# Single substitutions in an antibody Fv designed against a FeoA-like protein

The target was the ferrous iron transporter FeoA-like domain-containing protein from Alphaproteobacteria.

Target sequence: MIALLDKAPLGVAVRIARINWNAMSDDEGRRLREFGLMEGCEIMPLHRGSIFSRDPLALTIGRMKVIIRSNQAAAIEIEAITA

Starting Fv, with VH and VL each numbered sequentially: VH: EVQLVESGGGLVQPGGSLRLSCAASGFTFSSYWMNWVRQAPGKGLEWVGEIQWKTQSYTTHYAESVKGRFTISRDDSKNSLYLQMNSLKTEDTAVYYCARENVIRGPNYNLYHAFDPWGQGTTVTVSS VL: DIVMTQTPLSLSVTPGQPASISCKSSQSPDIMVIFTNLNWVLQKPGQSPQRLIYEISNRASGVPDRFSGSGSGTDFTLKISRVEAEDVGVYYCMQLPGYVTFGQGTKLEIK

Modelled complex:
């Protein structure tokens, strides 16, 4: 089952399966790579700013709390952490 | 009791290599990120690098000053952390500490990171 | 890279008097990053570093309540309400974003 990060449950760690970097600006993509966003990494959605837009999404990448928009989150496929 | 003990320090000439070890006990070693930090004589603390755990593929990150020369690894079956140092320079002279990275849960799923405990250190001297 | 700047670099205090140490981060707030893991570490003479304060203001277990941390944004402060002889050592602020960065250290001495 393929799931997108913009609809991911909060407080549950997930693994990045695939990132569509072409759906992001060059600057946004560079910043997210600097924060350690890459396929195979573990992240956790924390909270959302608005119930209307579900925007922005706060998540952890490593030690950092990072804010992304729903269109950036929709460019990211996630998978469950398996034992 | 939670303990970290570094070993393997010594005197080495510039261009040489040395491997440091950090033996962990009193906790589930495989469930923690681990770090190396160094302190040159009379100077402050400098982070060297980190290694993550198995489900993050043991990903490593390094300070720019050591990238390409130092390699961090771990053996979870032996509760051991390693620092392989190659192409050593006199600027690498320091006491080297290992540190466990704790993750503390805060409100709203927030996670707070801190180093605890630190080892006692092992001294590396790089000189002609 | 982030630079953590501590002031003062050295502090000489009469026992029973307060002390205050400032830590400033060179990192400008980033609209994508909410911040993040500001810690204080104490290295007593001849010892390895030990955790003192985590996430700005939380005392580690066993740390006396005369120690307090505060701050926000890029400006942070460690205060000791009444300095005691066992408080001597070097105090480091540190931040753990993607990389780990330490301040230069503040040496606390008793006069």
């Amino acid at each position: 089952m393929i799931a997108l990060l913009d609809k991911a449950p909060l407080g549950v760690a997930v693994r990045i399966a695939r990132i569509n970097w072409n759906a992001m600006s060059d600057d946004e993509g560079r910043r997210l790579r600097e924060f350690g966003l890459m396929e195979g990494c573990e992240i956790m959605p924390l909270h959302r700013g608005s119930i209307f837009s579900r925007d922005p999404l706060a998540l952890t990448i490593g030690r950092m709390k990072v804010i992304i928009r729903s269109n950036q989150a929709a460019a990211i496929e996630i998978e469950a952490i398996t034992a | 009791e939670v303990q970290l003990v570094e070993s393997g320090g010594g005197l080495v000439q510039p261009g040489g290599s040395l491997r440091l070890s950090c033996a962990a006990s009193g906790f589930t070693f495989s469930s923690y990120w681990m770090n190396w930090v160094r302190q040159a004589p009379g100077k402050g603390l400098e982070w060297v690098g980190e290694i993550q755990w198995k489900t993050q593929s043991y990903t490593t990150h390094y300070a720019e000053s050591v990238k390409g020369r130092f390699t961090i690894s771990r053996d979870d079956s032996k509760n051991s952390l390693y620092l392989q140092m190659n192409s050593l320079k006199t600027e690498d002279t320091a006491v080297y500490y290992c540190a466990r990275e704790n993750v503390i849960r805060g409100p709203n799923y927030n996670l707070y990171h801190a180093f605890d405990p630190w080892g006692q250190g092992t001294t590396v001297t790089v000189s002609s | 890279d982030i630079v953590m700047t501590q002031t003062p670099l050295s502090l000489s205090v009469t026992p029973g008097q307060p002390a205050s140490i400032s830590c400033k981060s060179s990192q400008s707030p980033d609209i994508m990053v909410i911040f993040t893991n500001l810690n204080w570490v104490l290295q007593k003479p001849g010892q390895s570093p030990q955790r003192l304060i985590y996430e700005i203001s939380n005392r580690a277990s066993g740390v006396p309540d005369r120690f307090s941390g505060s701050g926000s944004g890029t400006d942070f402060t460690l205060k000791i309400s009444r300095v005691e002889a066992e408080d001597v050592g070097v105090y480091y602020c540190m931040q753990l974003p993607g990389y780990v960065t330490f301040g230069q250290g503040t040496k606390l001495e008793i006069k």

All structures and binding changes described here were predicted computationally, and none was observed experimentally.

1. The sequence containing VH Asn110Met, in CDR-H3, was predicted to bind the target more loosely than the starting design, which remained the parent sequence. A polar amide gave way to a longer, hydrophobic side chain, but neither design could be placed reliably on the target, so no contact explained the loss.

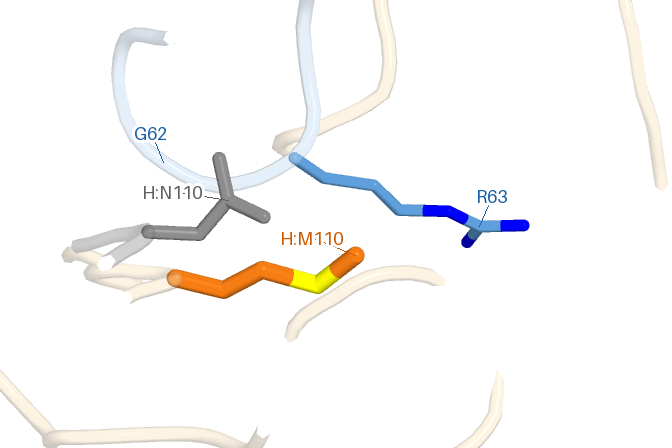
VH Asn110Met near target Gly62 and Arg63, with the parent superposed on the variant's pose (old side chain gray, new orange, target residues blue). Throughout, dashed lines are the polar contacts of just the one model drawn; a bond that most other predictions lack is treated as absent in the text.

2. Variant VH His113Trp, also in CDR-H3, showed a predicted loss of affinity and was set aside. The larger indole may have been hard to accommodate, although the binding mode was uncertain with either residue.

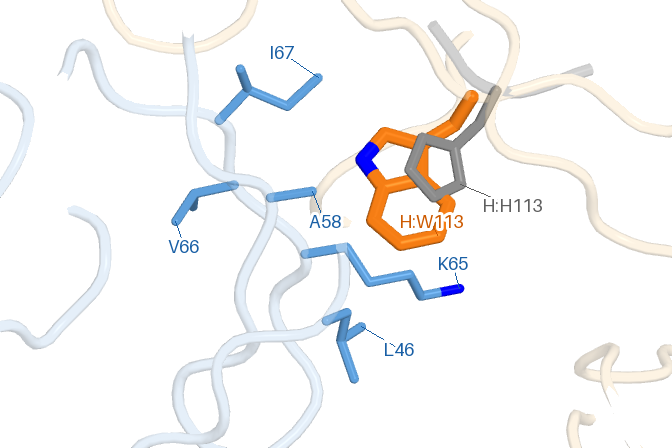
VH His113Trp near target Leu46, Ala58 and Lys65 to Ile67, with the parent superposed on the variant's pose.

3. For VL Ile34Asp, in CDR-L1, the computed binding outlook was negative, and the parent sequence stood. The substitution exchanged a branched hydrocarbon for a carboxylate, but there was no dependable structure in which to trace its effect.

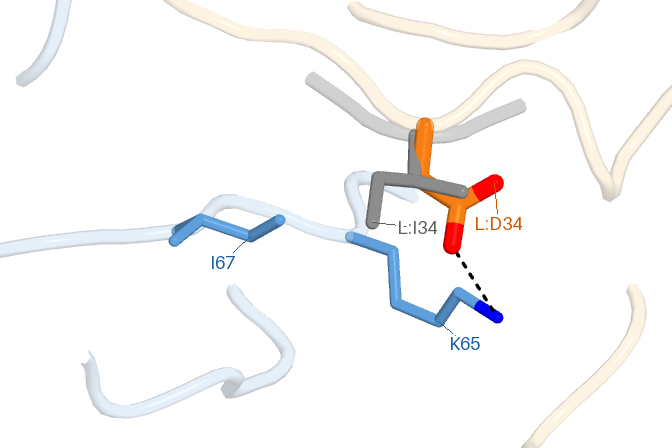
VL Ile34Asp with target Lys65 and Ile67.

4. With VH Asn35Asp, in CDR-H1, the binder was modelled as likely looser than the parent sequence and was dropped. The two side chains are nearly identical in shape, which suggested that the charge was responsible, though neither complex was well defined.

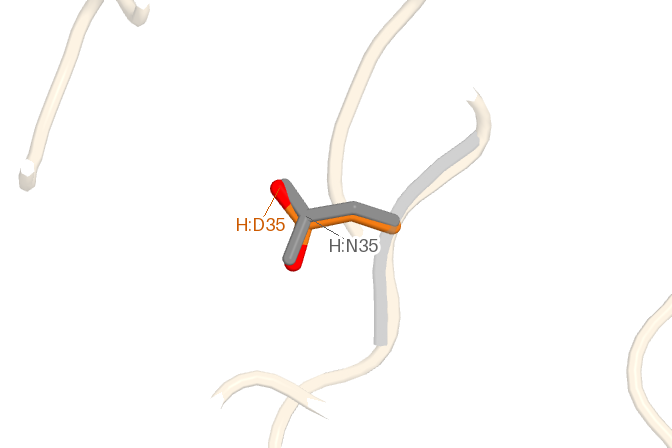
VH Asn35Asp, with the parent superposed on the variant's pose and no target residue close enough to draw.

5. The sequence containing VL Pro97Leu, in CDR-L3, was predicted to bind more tightly and became the parent sequence. Whereas the proline design had no settled orientation, VL Leu97 lay against target Met64 and hydrogen-bonded through its backbone to target Arg63. Removing the proline ring may have freed the loop while supplying a hydrophobic partner for the methionine.

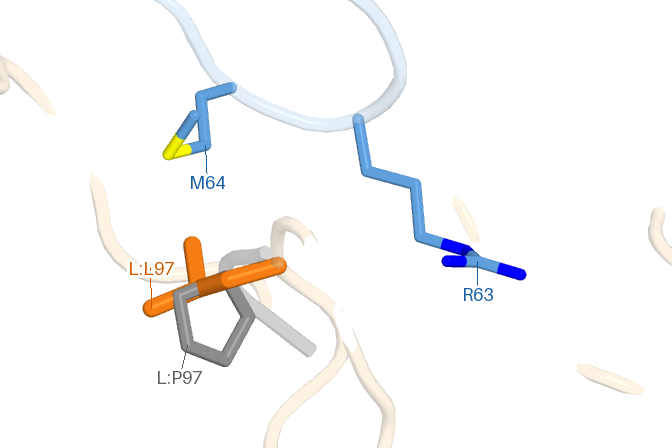
VL Pro97Leu with target Arg63 and Met64.

6. Variant VH Gln56Tyr, in CDR-H2, showed a large predicted loss of affinity and was discarded. The glutamine had rested against target Glu42 and hydrogen-bonded to it; with tyrosine, the complex could no longer be modelled with confidence. A bulky, rigid ring probably fitted this polar site less well than a flexible amide.

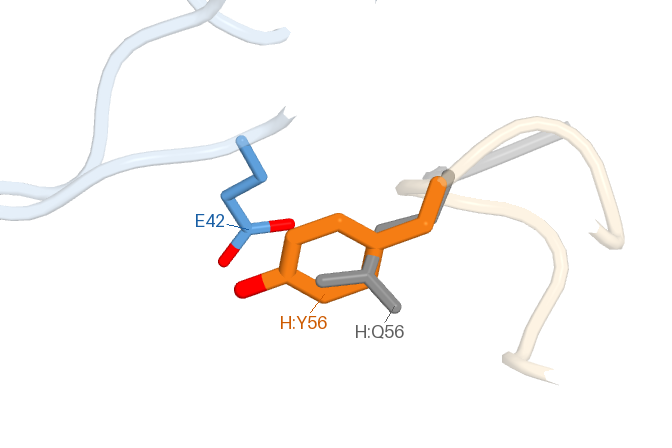
VH Gln56Tyr beside target Glu42, with the variant superposed on the parent's pose.

7. For VH Glu101Gln, in CDR-H3, the predicted outlook was strongly negative, and glutamate was retained. It had packed against target Arg63 and formed a salt bridge with it, whereas the variant lacked a reliable binding mode. Because glutamine preserves the size but not the charge, the ion pair appeared to be what mattered.

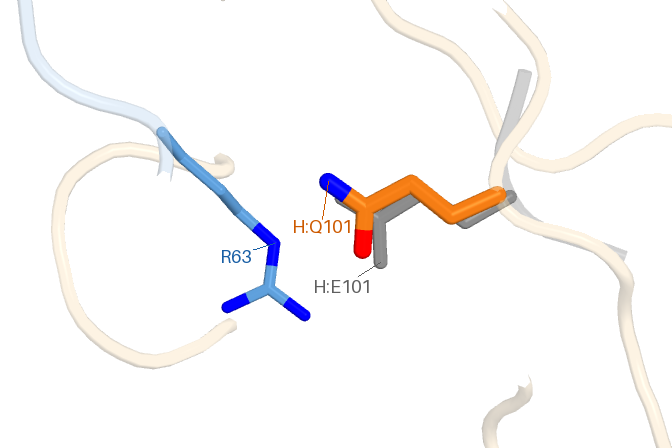
VH Glu101Gln beside target Arg63, with the variant superposed on the parent's pose.

8. With VH Trp33Glu, in CDR-H1, binding was expected to be far looser, and the parent sequence was kept. The indole had covered target Gly62 and Arg63, and without it the Fv found no convincing placement. An acid might seem a natural partner for arginine, but this position apparently needed a broad packing surface.

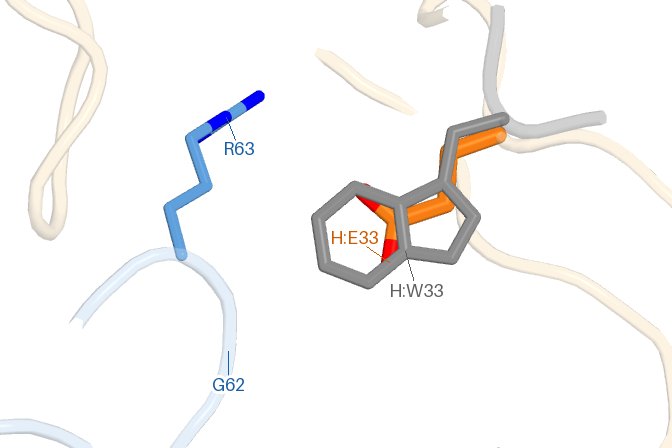
VH Trp33Glu beside target Gly62 and Arg63, with the variant superposed on the parent's pose.

9. The sequence containing VL Gly98Lys, in CDR-L3, was predicted to bind more tightly and was carried forward. Glycine had only grazed target Arg63 and Met64, whereas lysine made a backbone hydrogen bond to that arginine. Replacing a flexible glycine may have steadied the loop enough to outweigh the accompanying loss of the hydrogen bond between VH Gln56 and target Glu42.

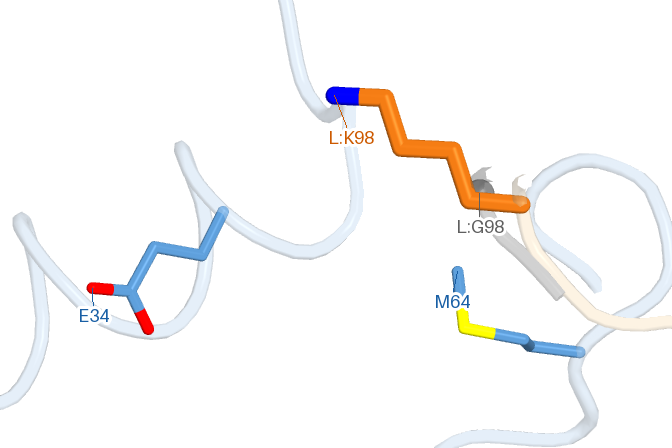
VL Gly98Lys with target Glu34 and Met64.

10. Variant VL Val33Glu, in CDR-L1, showed a large loss of computed affinity and was rejected. Valine had packed against target Phe35, but glutamate lay against target Ile67 instead. VL Asp30 also lost its salt bridge to target Arg31 and its contact with target Phe35, and VL Met32 parted from target Val66. A charge on this hydrophobic patch seemed to displace much of the loop.

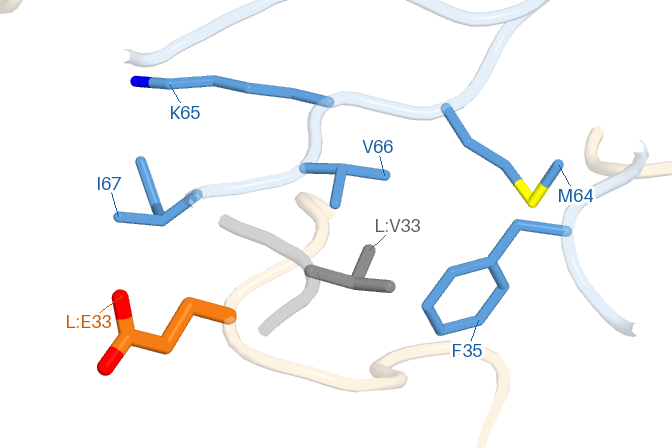
VL Val33Glu with target Phe35 and Met64 to Ile67.

11. For VL Phe35Gly, in CDR-L1, the modelled binding outlook was positive, and the variant became the parent sequence. The phenylalanine had leaned on target Lys65, while glycine made no persistent contact. The contacts therefore did not explain the gain, although glycine may have relieved crowding or backbone strain.

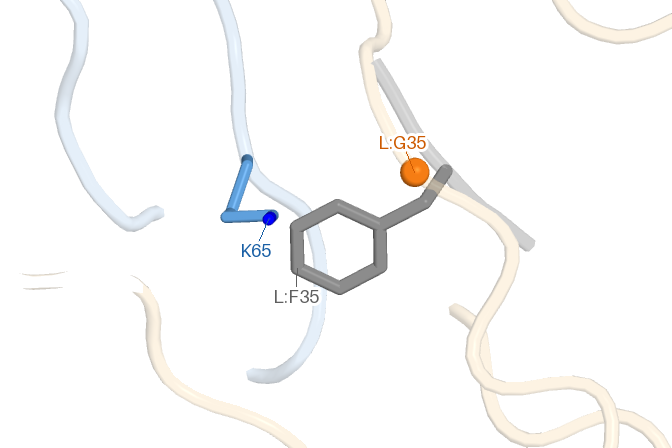
VL Phe35Gly with target Lys65.

12. With VL Ile31Pro, in CDR-L1, the binder was predicted to be tighter than the parent sequence and replaced it. Isoleucine had brushed target Arg31 and Ile67, and proline brushed only the former. Three hydrogen bonds disappeared: from VH Asn35 and the VL Leu97 backbone to target Arg63, and from VL Lys98 to the backbone of target Glu34. Nothing in these changes accounted for the gain, but proline may have stiffened the loop in a useful shape.

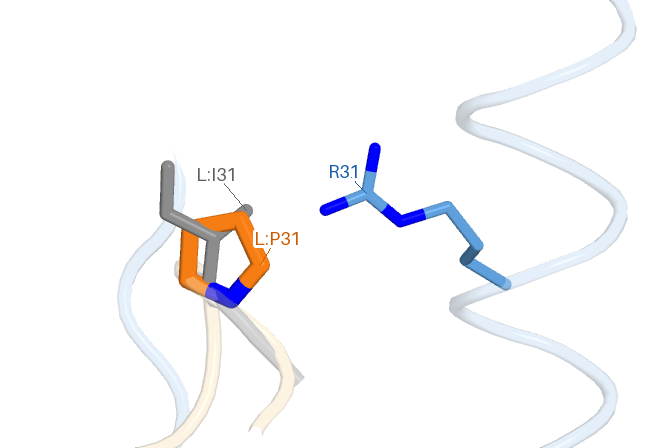
VL Ile31Pro with target Arg31.

13. The sequence containing VH Trp33Tyr was predicted to bind far more loosely and was not retained. Where tryptophan had packed against target Gly62 and Arg63, tyrosine scarcely reached the glycine. Together with round 8, this suggested that the site required the full breadth of the indole and that aromatic character alone was insufficient.

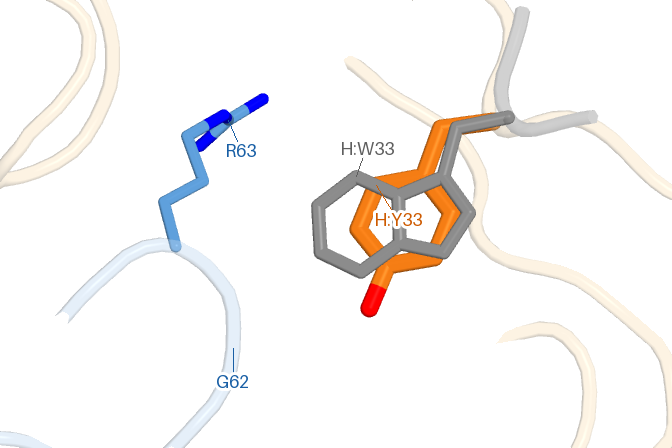
VH Trp33Tyr with target Gly62 and Arg63.

14. Variant VL Ile34Leu showed roughly unchanged predicted affinity, so the parent sequence stood. Both isomers packed against target Lys65 and Ile67 and shared a main-chain hydrogen bond with that lysine, which probably explained the tolerance. Elsewhere, target Arg63 gained hydrogen bonds with VH Asn35 and the backbones of VL Leu97 and VL Lys98, while VH Tyr109 lost its packing against target His47, as did VL Lys98 against target Met64.

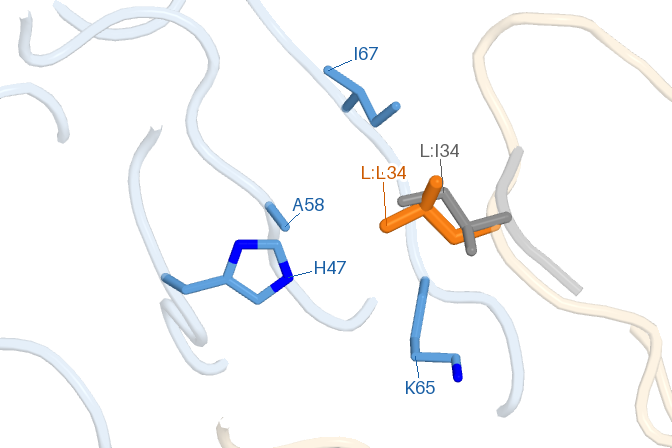
VL Ile34Leu with target His47, Ala58, Lys65 and Ile67.

15. For VH Asn108Asp, in CDR-H3, the computed outlook was neutral, and the substitution was not adopted. Asparagine had made only glancing contact with target His47 and Lys65, and aspartate made none that lasted, consistent with a peripheral position. Nearby, VH Asn110 gained packing against target Lys65 as VH Tyr109 lost it against target His47.

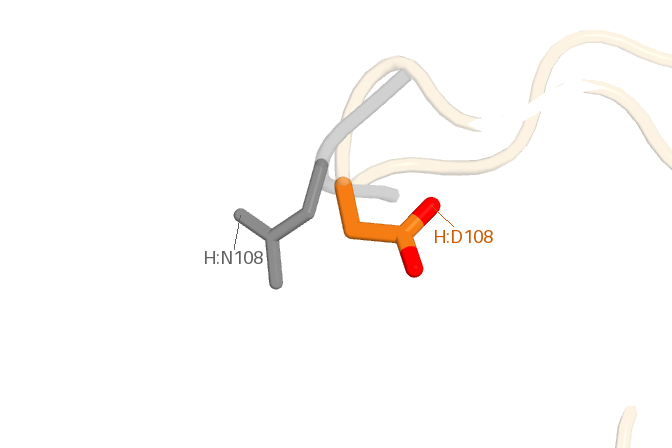
VH Asn108Asp, with no target residue close enough to draw.

16. With VH Thr55Ser, in CDR-H2, the binder was modelled as on par with the parent sequence, which was kept. Serine preserved the backbone hydrogen bond to target Arg15 and the hydrogen bond to target Glu42, but gave up the packing against target Ile81. The threonine methyl group thus appeared to contribute little.

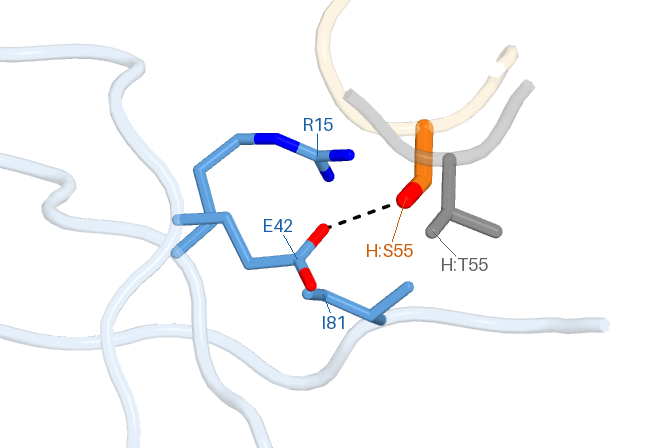
VH Thr55Ser with target Arg15, Glu42 and Ile81.

17. The sequence containing VH Glu101Arg was predicted to bind far more loosely and was discarded. The substitution put a positive charge where glutamate had paired with target Arg63, and no trustworthy complex emerged. As in round 7, removal of the salt bridge was the likely cause, here perhaps compounded by repulsion.

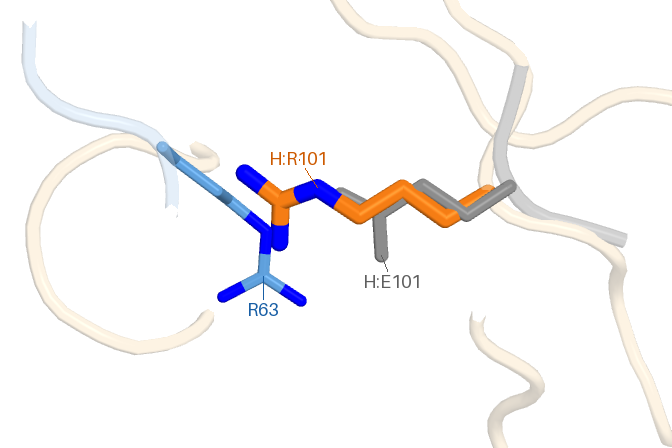
VH Glu101Arg beside target Arg63, with the variant superposed on the parent's pose.

The best design was that of round 12, which combined VL Ile31Pro, Phe35Gly, Pro97Leu and Gly98Lys with an unchanged VH. It was predicted to bind far better than the starting Fv, and its interface was modelled with moderate confidence.

Final sequence: VH: EVQLVESGGGLVQPGGSLRLSCAASGFTFSSYWMNWVRQAPGKGLEWVGEIQWKTQSYTTHYAESVKGRFTISRDDSKNSLYLQMNSLKTEDTAVYYCARENVIRGPNYNLYHAFDPWGQGTTVTVSS VL: DIVMTQTPLSLSVTPGQPASISCKSSQSPDPMVIGTNLNWVLQKPGQSPQRLIYEISNRASGVPDRFSGSGSGTDFTLKISRVEAEDVGVYYCMQLLKYVTFGQGTKLEIK

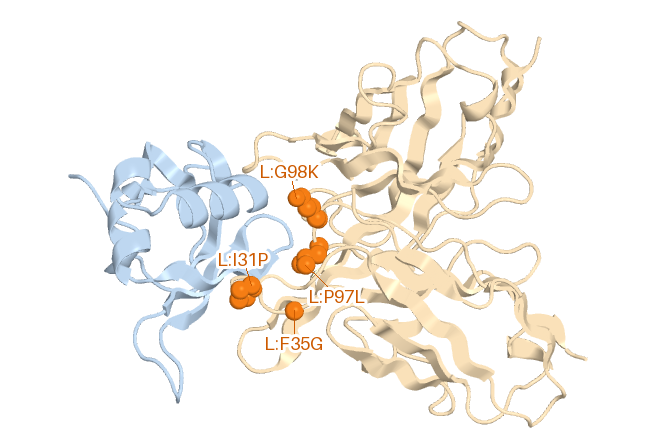
The final complex, with the target pale blue, the binder pale orange and the side chains that differ from the start as orange spheres.

Overall, the predictions favored a binder that surrounded target Arg63. In the final model, VH Glu50 and VH Glu101 formed salt bridges with it, VH Trp33 and VH His113 packed against it, and VL Asn37 hydrogen-bonded to its backbone. The clearest preferences here were an acid at VH 101 and tryptophan at VH 33. Alongside, leucine at VL 97 and lysine at VL 98 covered target Met64.

The predictions also favored hydrophobic side chains at VL 32 to 34, facing target Leu32, Phe35 and the strand from Lys65 to Ile67. Main-chain hydrogen bonds and a salt bridge from VL Asp30 to target Arg31 secured this loop, with proline preferred at VL 31 and glycine at VL 35 despite little direct contact. A small hydroxyl residue at VH 55 suited target Glu42, while VH Tyr109 and VH Leu111 covered target Leu46, and VH Asn110 hydrogen-bonded to target Lys65.

The predictions disfavored neutralizing or reversing the charge at VH 101, shrinking VH Trp33, introducing acids at VL 33, VL 34 or VH 35, and placing bulkier, more hydrophobic residues at VH 56, 110 or 113.